Nanobody design against a bacterial winged helix-turn-helix regulator

A cysteine, set in a helix near two leucines and an isoleucine, marked the binding site on this bacterial winged helix-turn-helix transcriptional regulator. A lysine-rich helical stretch and a loop aspartate lay alongside it. The binder was a 119-residue nanobody, numbered sequentially along its chain, as was the target. All structures and binding changes described here were computed from modelled interfaces, and none was measured.

Target: MFGENGEKNQSDAKRASRILECLSSPIRLLIVCSLIDGAKNVSAFTSKIGTTKGNISQHLRILEDNGILESEKKGNKVFYSIKNKKIIKLIKEVKKVCQKEKL

Starting nanobody: QVQLQESGGGLVQAGGSLRLSCAASGIIVRDAFPAWYRQTPGKQRERIAIIRFDEMIDYVDSVKGRFTISRDDAKNTMYLQMNSLIPEDTAVYYCNLIDVIDDELVMFWGRGTQVTVSS

Modelled complex:
Amino acid sequence: MFGENGEKNQSDAKRASRILECLSSPIRLLIVCSLIDGAKNVSAFTSKIGTTKGNISQHLRILEDNGILESEKKGNKVFYSIKNKKIIKLIKEVKKVCQKEKL
Amino acid sequence: QVQLQESGGGLVQAGGSLRLSCAASGIIVRDAFPAWYRQTPGKQRERIAIIRFDEMIDYVDSVKGRFTISRDDAKNTMYLQMNSLIPEDTAVYYCNLIDVIDDELVMFWGRGTQVTVSS
């Protein structure tokens, strides 16, 4: 009994930790926030975030590999969108915490 | 039932100012992502301003420095302050709220309000 509950709790904590690590980067958080109004290609992020296309592409890969984003090729461009819509719910709760506590 | 109602549109001379308001019911503005769109005849609706996470605000280049999106959580209302208006700003303006409903990303729209800028 203890082993099963303890192993499940540790596995859940590892999953949660990976999601939180993925969102802990200011750049990755800004990328996800930028996608709430629709899919975008790499160029849409560079001017807003103030970094290179290469750096943006690296962060997009991390978000996609962790199941937060998905991508679709349209013509010669790759567009990213939020795969797990529950991430938006999480971002909304973080927004409330920041506003309420003035963190 | 979500309802968004715009007000404050109308005719204004170039160089003038207008303030658009959008009152929301059935949805809490603080808990959603407010945006303003505009549309000229024959063109796609363009997002011109959005409040994202932690008061991160994006504007399209054509309105930066002239337009300001804001909200009043106590009144459940969002605003667009439009200054230094030019004839190219003539359009129907729509308020928009983005939320997650039943694990789907949903956009709620107002009816739109006409803004006409005369030279």

At the start, the binder's R52 and F53 in CDR2 lay against that cysteine, the target's C33, while CDR1 and CDR3 met the target's lysines. Each candidate was made from the incumbent, the best design so far, and compared with it.

Candidate 1. F33Y+F53Q had a likely negative binding outlook in the model. The binder's F33 in CDR1 had rested on target I36 and K92, and its F53 on target C33, I91, V94 and K95. Both edits brought polar groups to largely nonpolar contacts, a plausible cost, but the variant had no reliable pose and neither edit could be singled out. The starting design remained the incumbent.

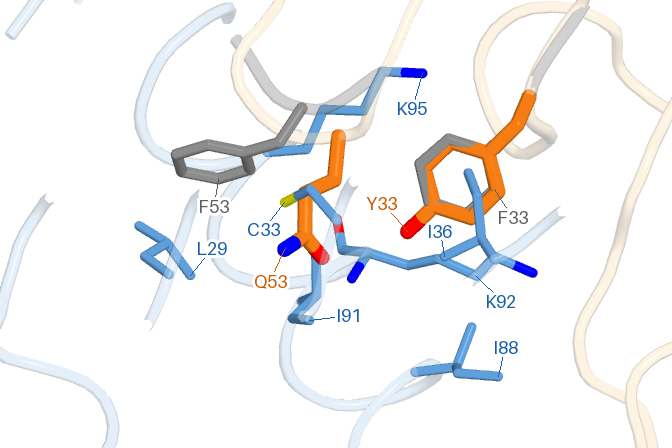
F33Y+F53Q laid onto the earlier pose near target C33, I36, I91 and K92, with old side chains gray, new ones orange and target residues blue. Here and below, any dashes link polar atoms that lie close in one sampled model; the description keeps to bonds found in a majority of the models.

Candidate 2. Predicted affinity for the R52P variant rose sharply. The arginine had hydrogen-bonded to the backbone of target C33 and S34 and formed a salt bridge with D37, but sat near the like charge of K40. Proline kept contact with C33 and made a backbone hydrogen bond to target K95. Elsewhere, binder F33 reached target I91 and binder Y37 hydrogen-bonded to target D37, while binder D31 lost its bonds to target K92 and K96. A compact, rigid, uncharged residue may have let the loop settle better. R52P was carried forward.

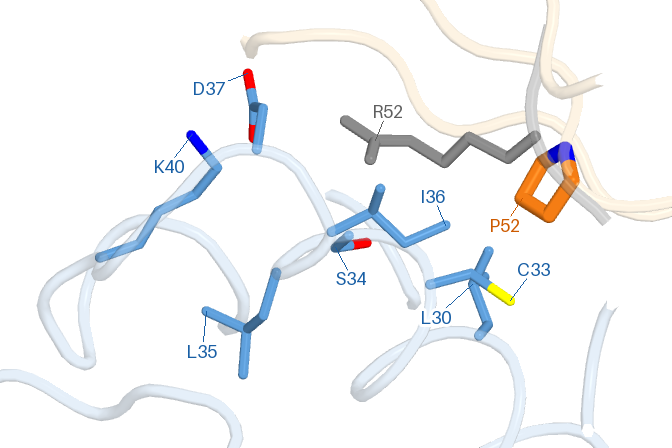
R52P beside target C33, S34, D37 and K40.

Candidate 3. The D58I variant's modelled grip on the target was tighter than before. In CDR2, the aspartate had touched only target K48, whereas isoleucine covered L30, C33 and S34 as well. Binder M56 also reached target C33, though it left P26, and binder P52 lost its hydrogen bond. The patch apparently suited a branched hydrocarbon better than an acid, despite the nearby lysine. D58I joined the incumbent.

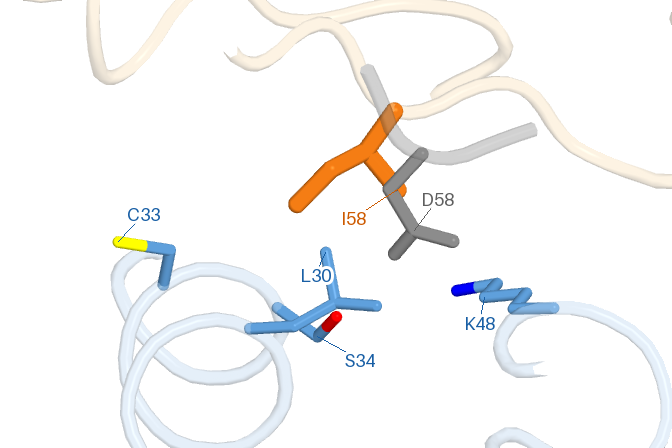
D58I with target L30, C33, S34 and K48.

Candidate 4. For F33Y+P52I, the predicted outlook was strongly negative. Binder F33 had by then been lying against target I36, I88, I91 and K92, and binder P52 against C33. No dependable pose emerged. A hydroxyl among isoleucines or the loss of proline's constraint could have been responsible, and the pair was dropped.

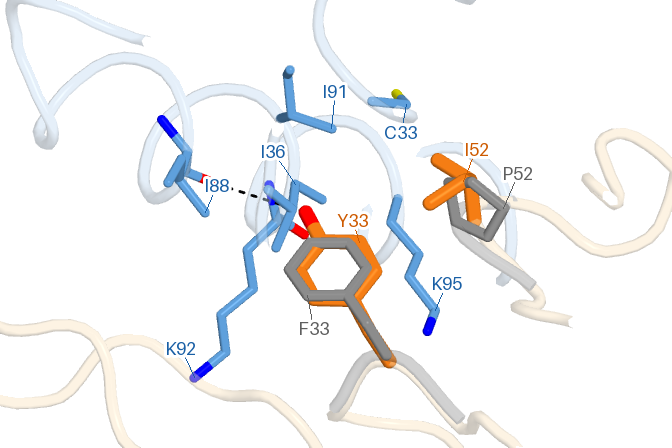
F33Y+P52I near target C33, I36, I88, I91 and K92.

Candidate 5. Predicted affinity for the D31G variant stayed about the same. The CDR1 aspartate had only grazed target K92, K95 and Q99, and glycine still grazed the two lysines. Binder P52 and D54 gained hydrogen bonds to target K95 and Q99 respectively, while binder R30 lost one to K95. The acidic side chain seemed to contribute little, and the incumbent stood.

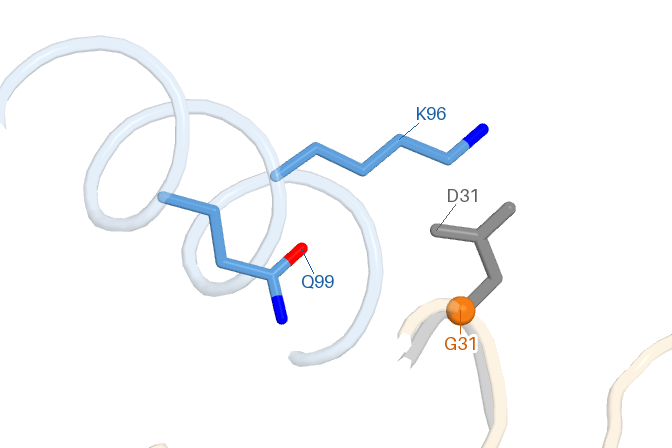
D31G near target K96 and Q99.

Candidate 6. The M107Y variant's computed grip was looser than before. The CDR3 methionine had made only glancing contact with target D37, whereas tyrosine pressed against it and hydrogen-bonded to its backbone. These added contacts did not explain the decline. The methionine was kept.

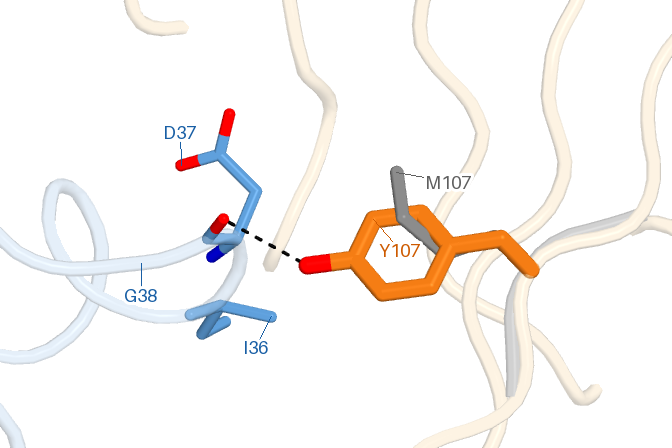
M107Y beside target I36, D37 and G38.

Candidate 7. F53Y+M56R had a strongly negative outlook in the model. Binder F53 had nestled among target L29, C33, I91, V94 and K95, with binder M56 next door on L29, L30 and C33. The variant could not be placed with confidence. Either a hydroxyl or a positive charge might have been costly on this greasy surface, and neither edit was kept.

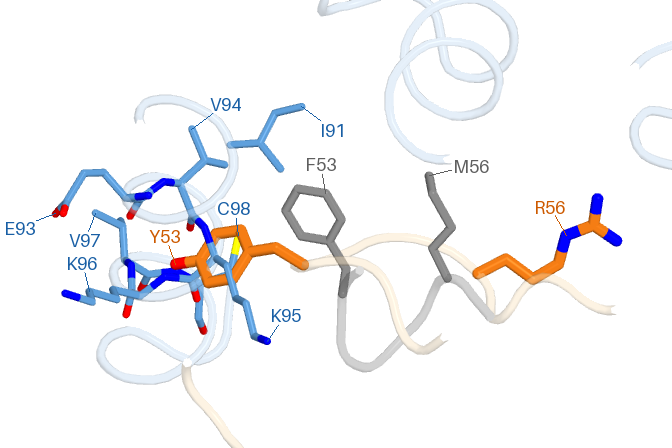
F53Y+M56R laid onto the earlier pose near target I91, V94, K95 and C98.

Candidate 8. Predicted affinity for R30Y+V100W was essentially unchanged. In CDR1, tyrosine kept the arginine's contacts with target Q99 and added a hydrogen bond to its backbone, but lost the bond to K95. In CDR3, tryptophan extended the valine's contacts with target I88 and K89 to K85 and K86, and made a backbone hydrogen bond to K92. Binder I58 lost touch with target K48. The wider coverage brought no net gain, so the incumbent stood.

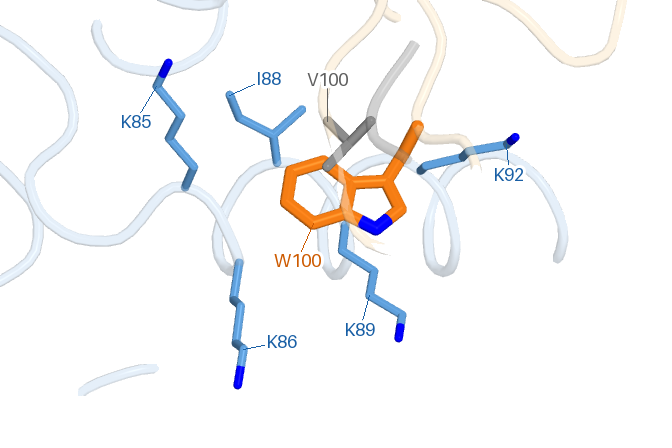
V100W among target K85, K86, I88, K89 and K92.

Candidate 9. The D103E variant's modelled grip was about as tight as before. The CDR3 aspartate had leaned on target K86 and formed a salt bridge with K89, while the longer glutamate only brushed them. Losing that bridge made little difference, perhaps because exposed charge pairs compete with water. The aspartate stayed.

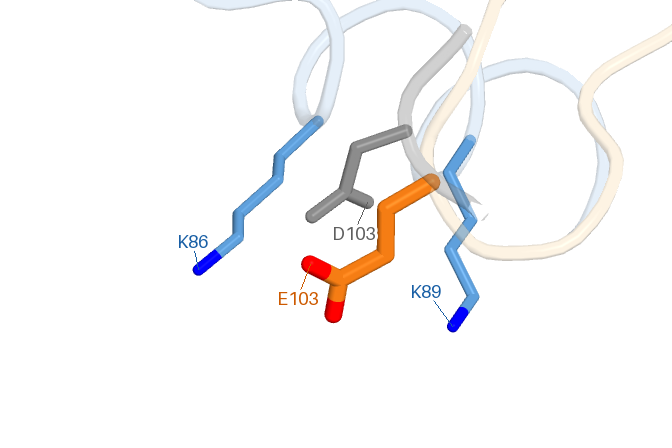
D103E near target K86 and K89.

Candidate 10. The predicted outlook for I58T+V100Y was negative. Threonine merely skimmed target L30 and K48, giving up the isoleucine's hold on C33 and S34. Tyrosine gained target K85 and K86 but left I88. Binder F53 and M56 both came off target C33, and F53 off V94. Thinner coverage of the cysteine was a plausible cause, though the edits were not separated. Both were discarded.

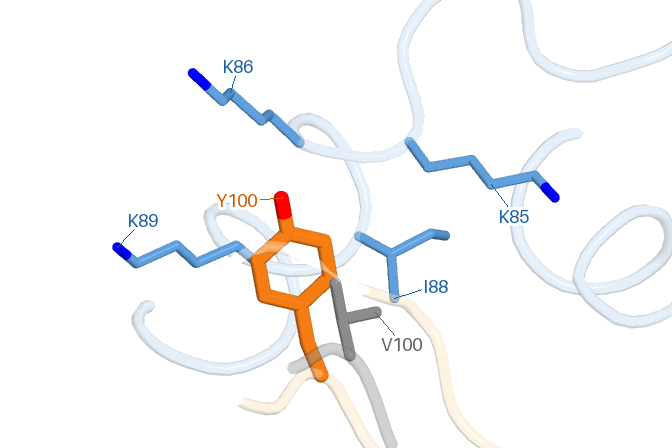
V100Y with target K85, K86, I88 and K89.

Candidate 11. Predicted affinity for the M56K variant fell steeply. Methionine had covered target L29, L30 and C33, but lysine reached only L30. Binder F53 and I58 also lost C33, and F53 lost V94. This single edit suggested that a charged tip suited the patch poorly and unsettled the neighbouring contacts. The incumbent kept M56.

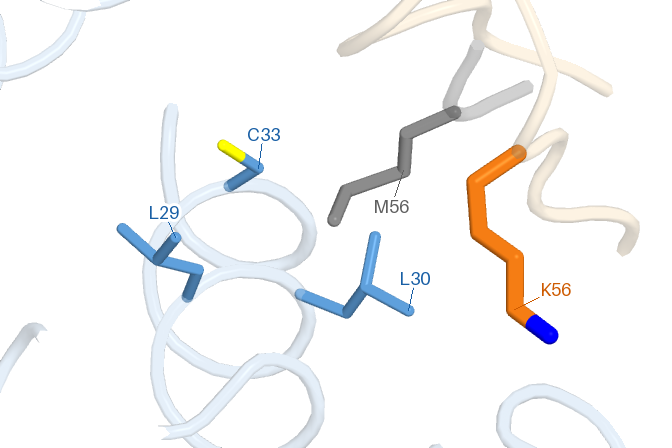
M56K against target L29, L30 and C33.

Candidate 12. The F33W+E55D variant's computed grip was tighter than before. Tryptophan retained the phenylalanine's contacts with target I36, I88, I91 and K92 and added K95. Neither acid at CDR2 position 55 made steady contact with the target. Binder D31 regained its backbone hydrogen bond to target K92, while binder I98 and V100 left target I36 and I88 respectively. The larger ring was the likelier contributor, but no variant isolated it. Both edits were carried forward.

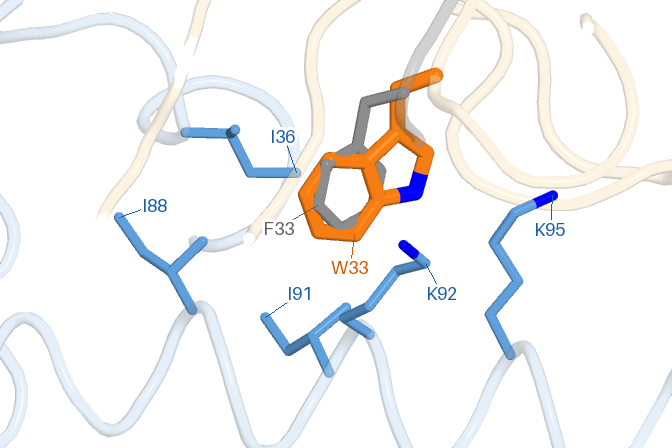
F33W with target I36, I88, I91, K92 and K95.

Candidate 13. F53V had a strongly negative predicted outlook. Phenylalanine had spanned target L29, C33, I91, V94 and K95, while valine touched only K95 and C98. Binder R71 also came near the like charge of target K95. Valine was probably too short to bridge the two helices, so nonpolar character alone did not suffice. F53 stayed.

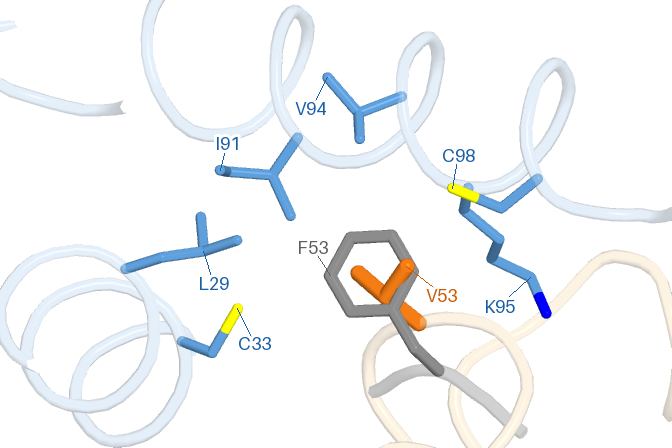
F53V near target L29, C33, I91, V94, K95 and C98.

Candidate 14. Predicted affinity for M56Y+I58V dropped sharply. Of the target residues these positions had covered, tyrosine kept only L30 and valine only K48, leaving neither on C33. Binder F53 also lost target V94. A rigid ring and a shorter branch seemed to fit less well than methionine and isoleucine, though their shares of the loss were unknown. The incumbent stood.

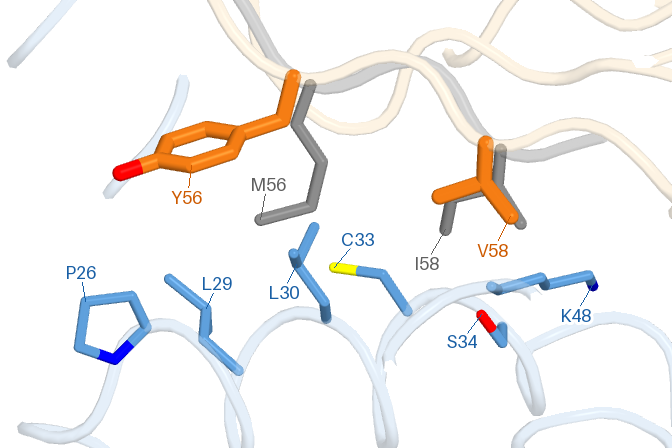
M56Y+I58V near target L29, L30, C33, S34 and K48.

Candidate 15. The A32Y+F53W variant's modelled grip was much looser than before. In CDR1, tyrosine made a backbone hydrogen bond to target K95, which alanine had only grazed. Tryptophan kept target L29, V94 and K95 and reached C98, but lost C33 and I91. Binder R30 and D31 also lost backbone hydrogen bonds to target K95 and K92. The indole may have been too bulky to sit as phenylalanine had, although A32Y could have contributed. Neither edit was kept.

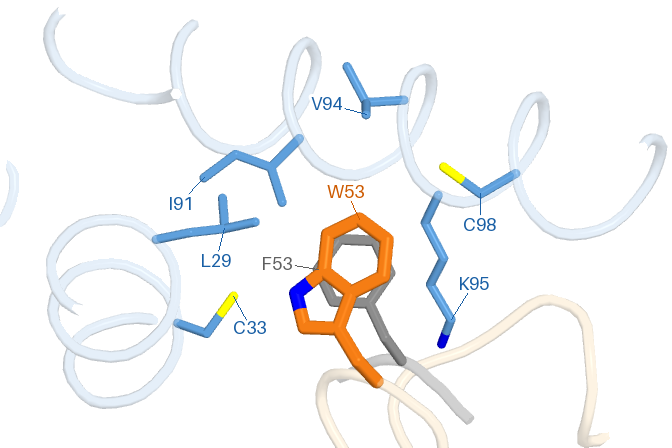
F53W among target L29, C33, I91, V94, K95 and C98.

Candidate 16. For M56F+I58D, the computed outlook was strongly negative. Phenylalanine left the methionine's place on target L29, L30 and C33 and only brushed P26. Aspartate formed a salt bridge with target K48 but gave up L30, C33 and S34, reversing the edit of candidate 3. That bridge, and another from binder D54 to target K102, apparently could not repay the lost nonpolar contact. The pair was dropped.

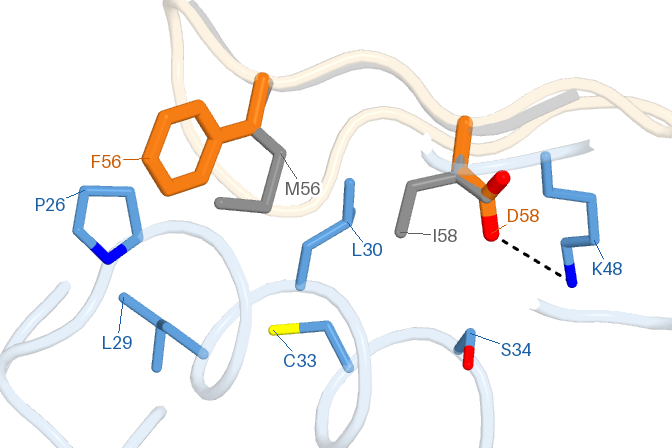
M56F+I58D near target P26, L29, L30, C33 and K48.

The best design overall was candidate 12, which carried F33W+R52P+E55D+D58I. It had a confidently modelled interface and was predicted to bind far better than the starting nanobody.

Final nanobody: QVQLQESGGGLVQAGGSLRLSCAASGIIVRDAWPAWYRQTPGKQRERIAIIPFDDMIIYVDSVKGRFTISRDDAKNTMYLQMNSLIPEDTAVYYCNLIDVIDDELVMFWGRGTQVTVSS

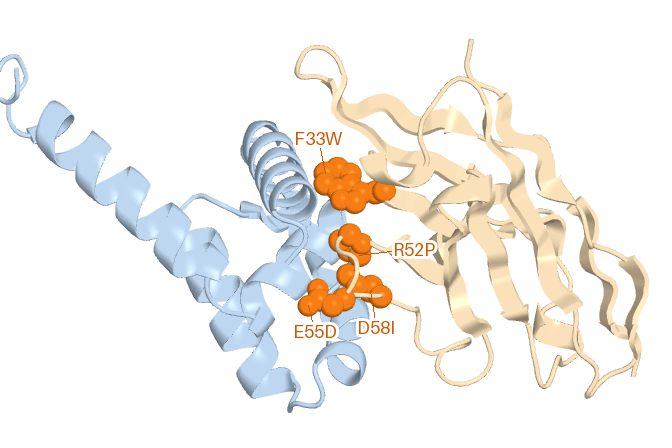
The final complex, with the target pale blue, the binder pale orange and the side chains that differ from the start as orange spheres.

The predictions favored close, uncharged coverage of the target's C33 and the surrounding L29, L30, I36, I88, I91 and V94. Binder CDR2 supplied much of it, with a compact proline at 52, a phenylalanine at 53 spanning the helices, a flexible methionine at 56 and a branched isoleucine at 58. In CDR1, position 33 suited a large aromatic ring, with tryptophan the preferred choice in the company of E55D. Polar contacts bordered this core: binder Y37 and R47 met target D37, and binder D99 and D103 paired with target K92 and K89. The edits tried at binder positions 30, 31, 100 and 103 offered no predicted gain.

The predictions argued against a charge at binder position 56, an acid at 58, a small side chain at 53 and tyrosine at 107. On the weaker evidence of paired edits, they also disfavored tyrosine at 33, polar or larger residues at 53, rings at 56 and shorter branches at 58. Extra hydrogen bonds and salt bridges did not rescue any candidate that gave up packing around the target's cysteine.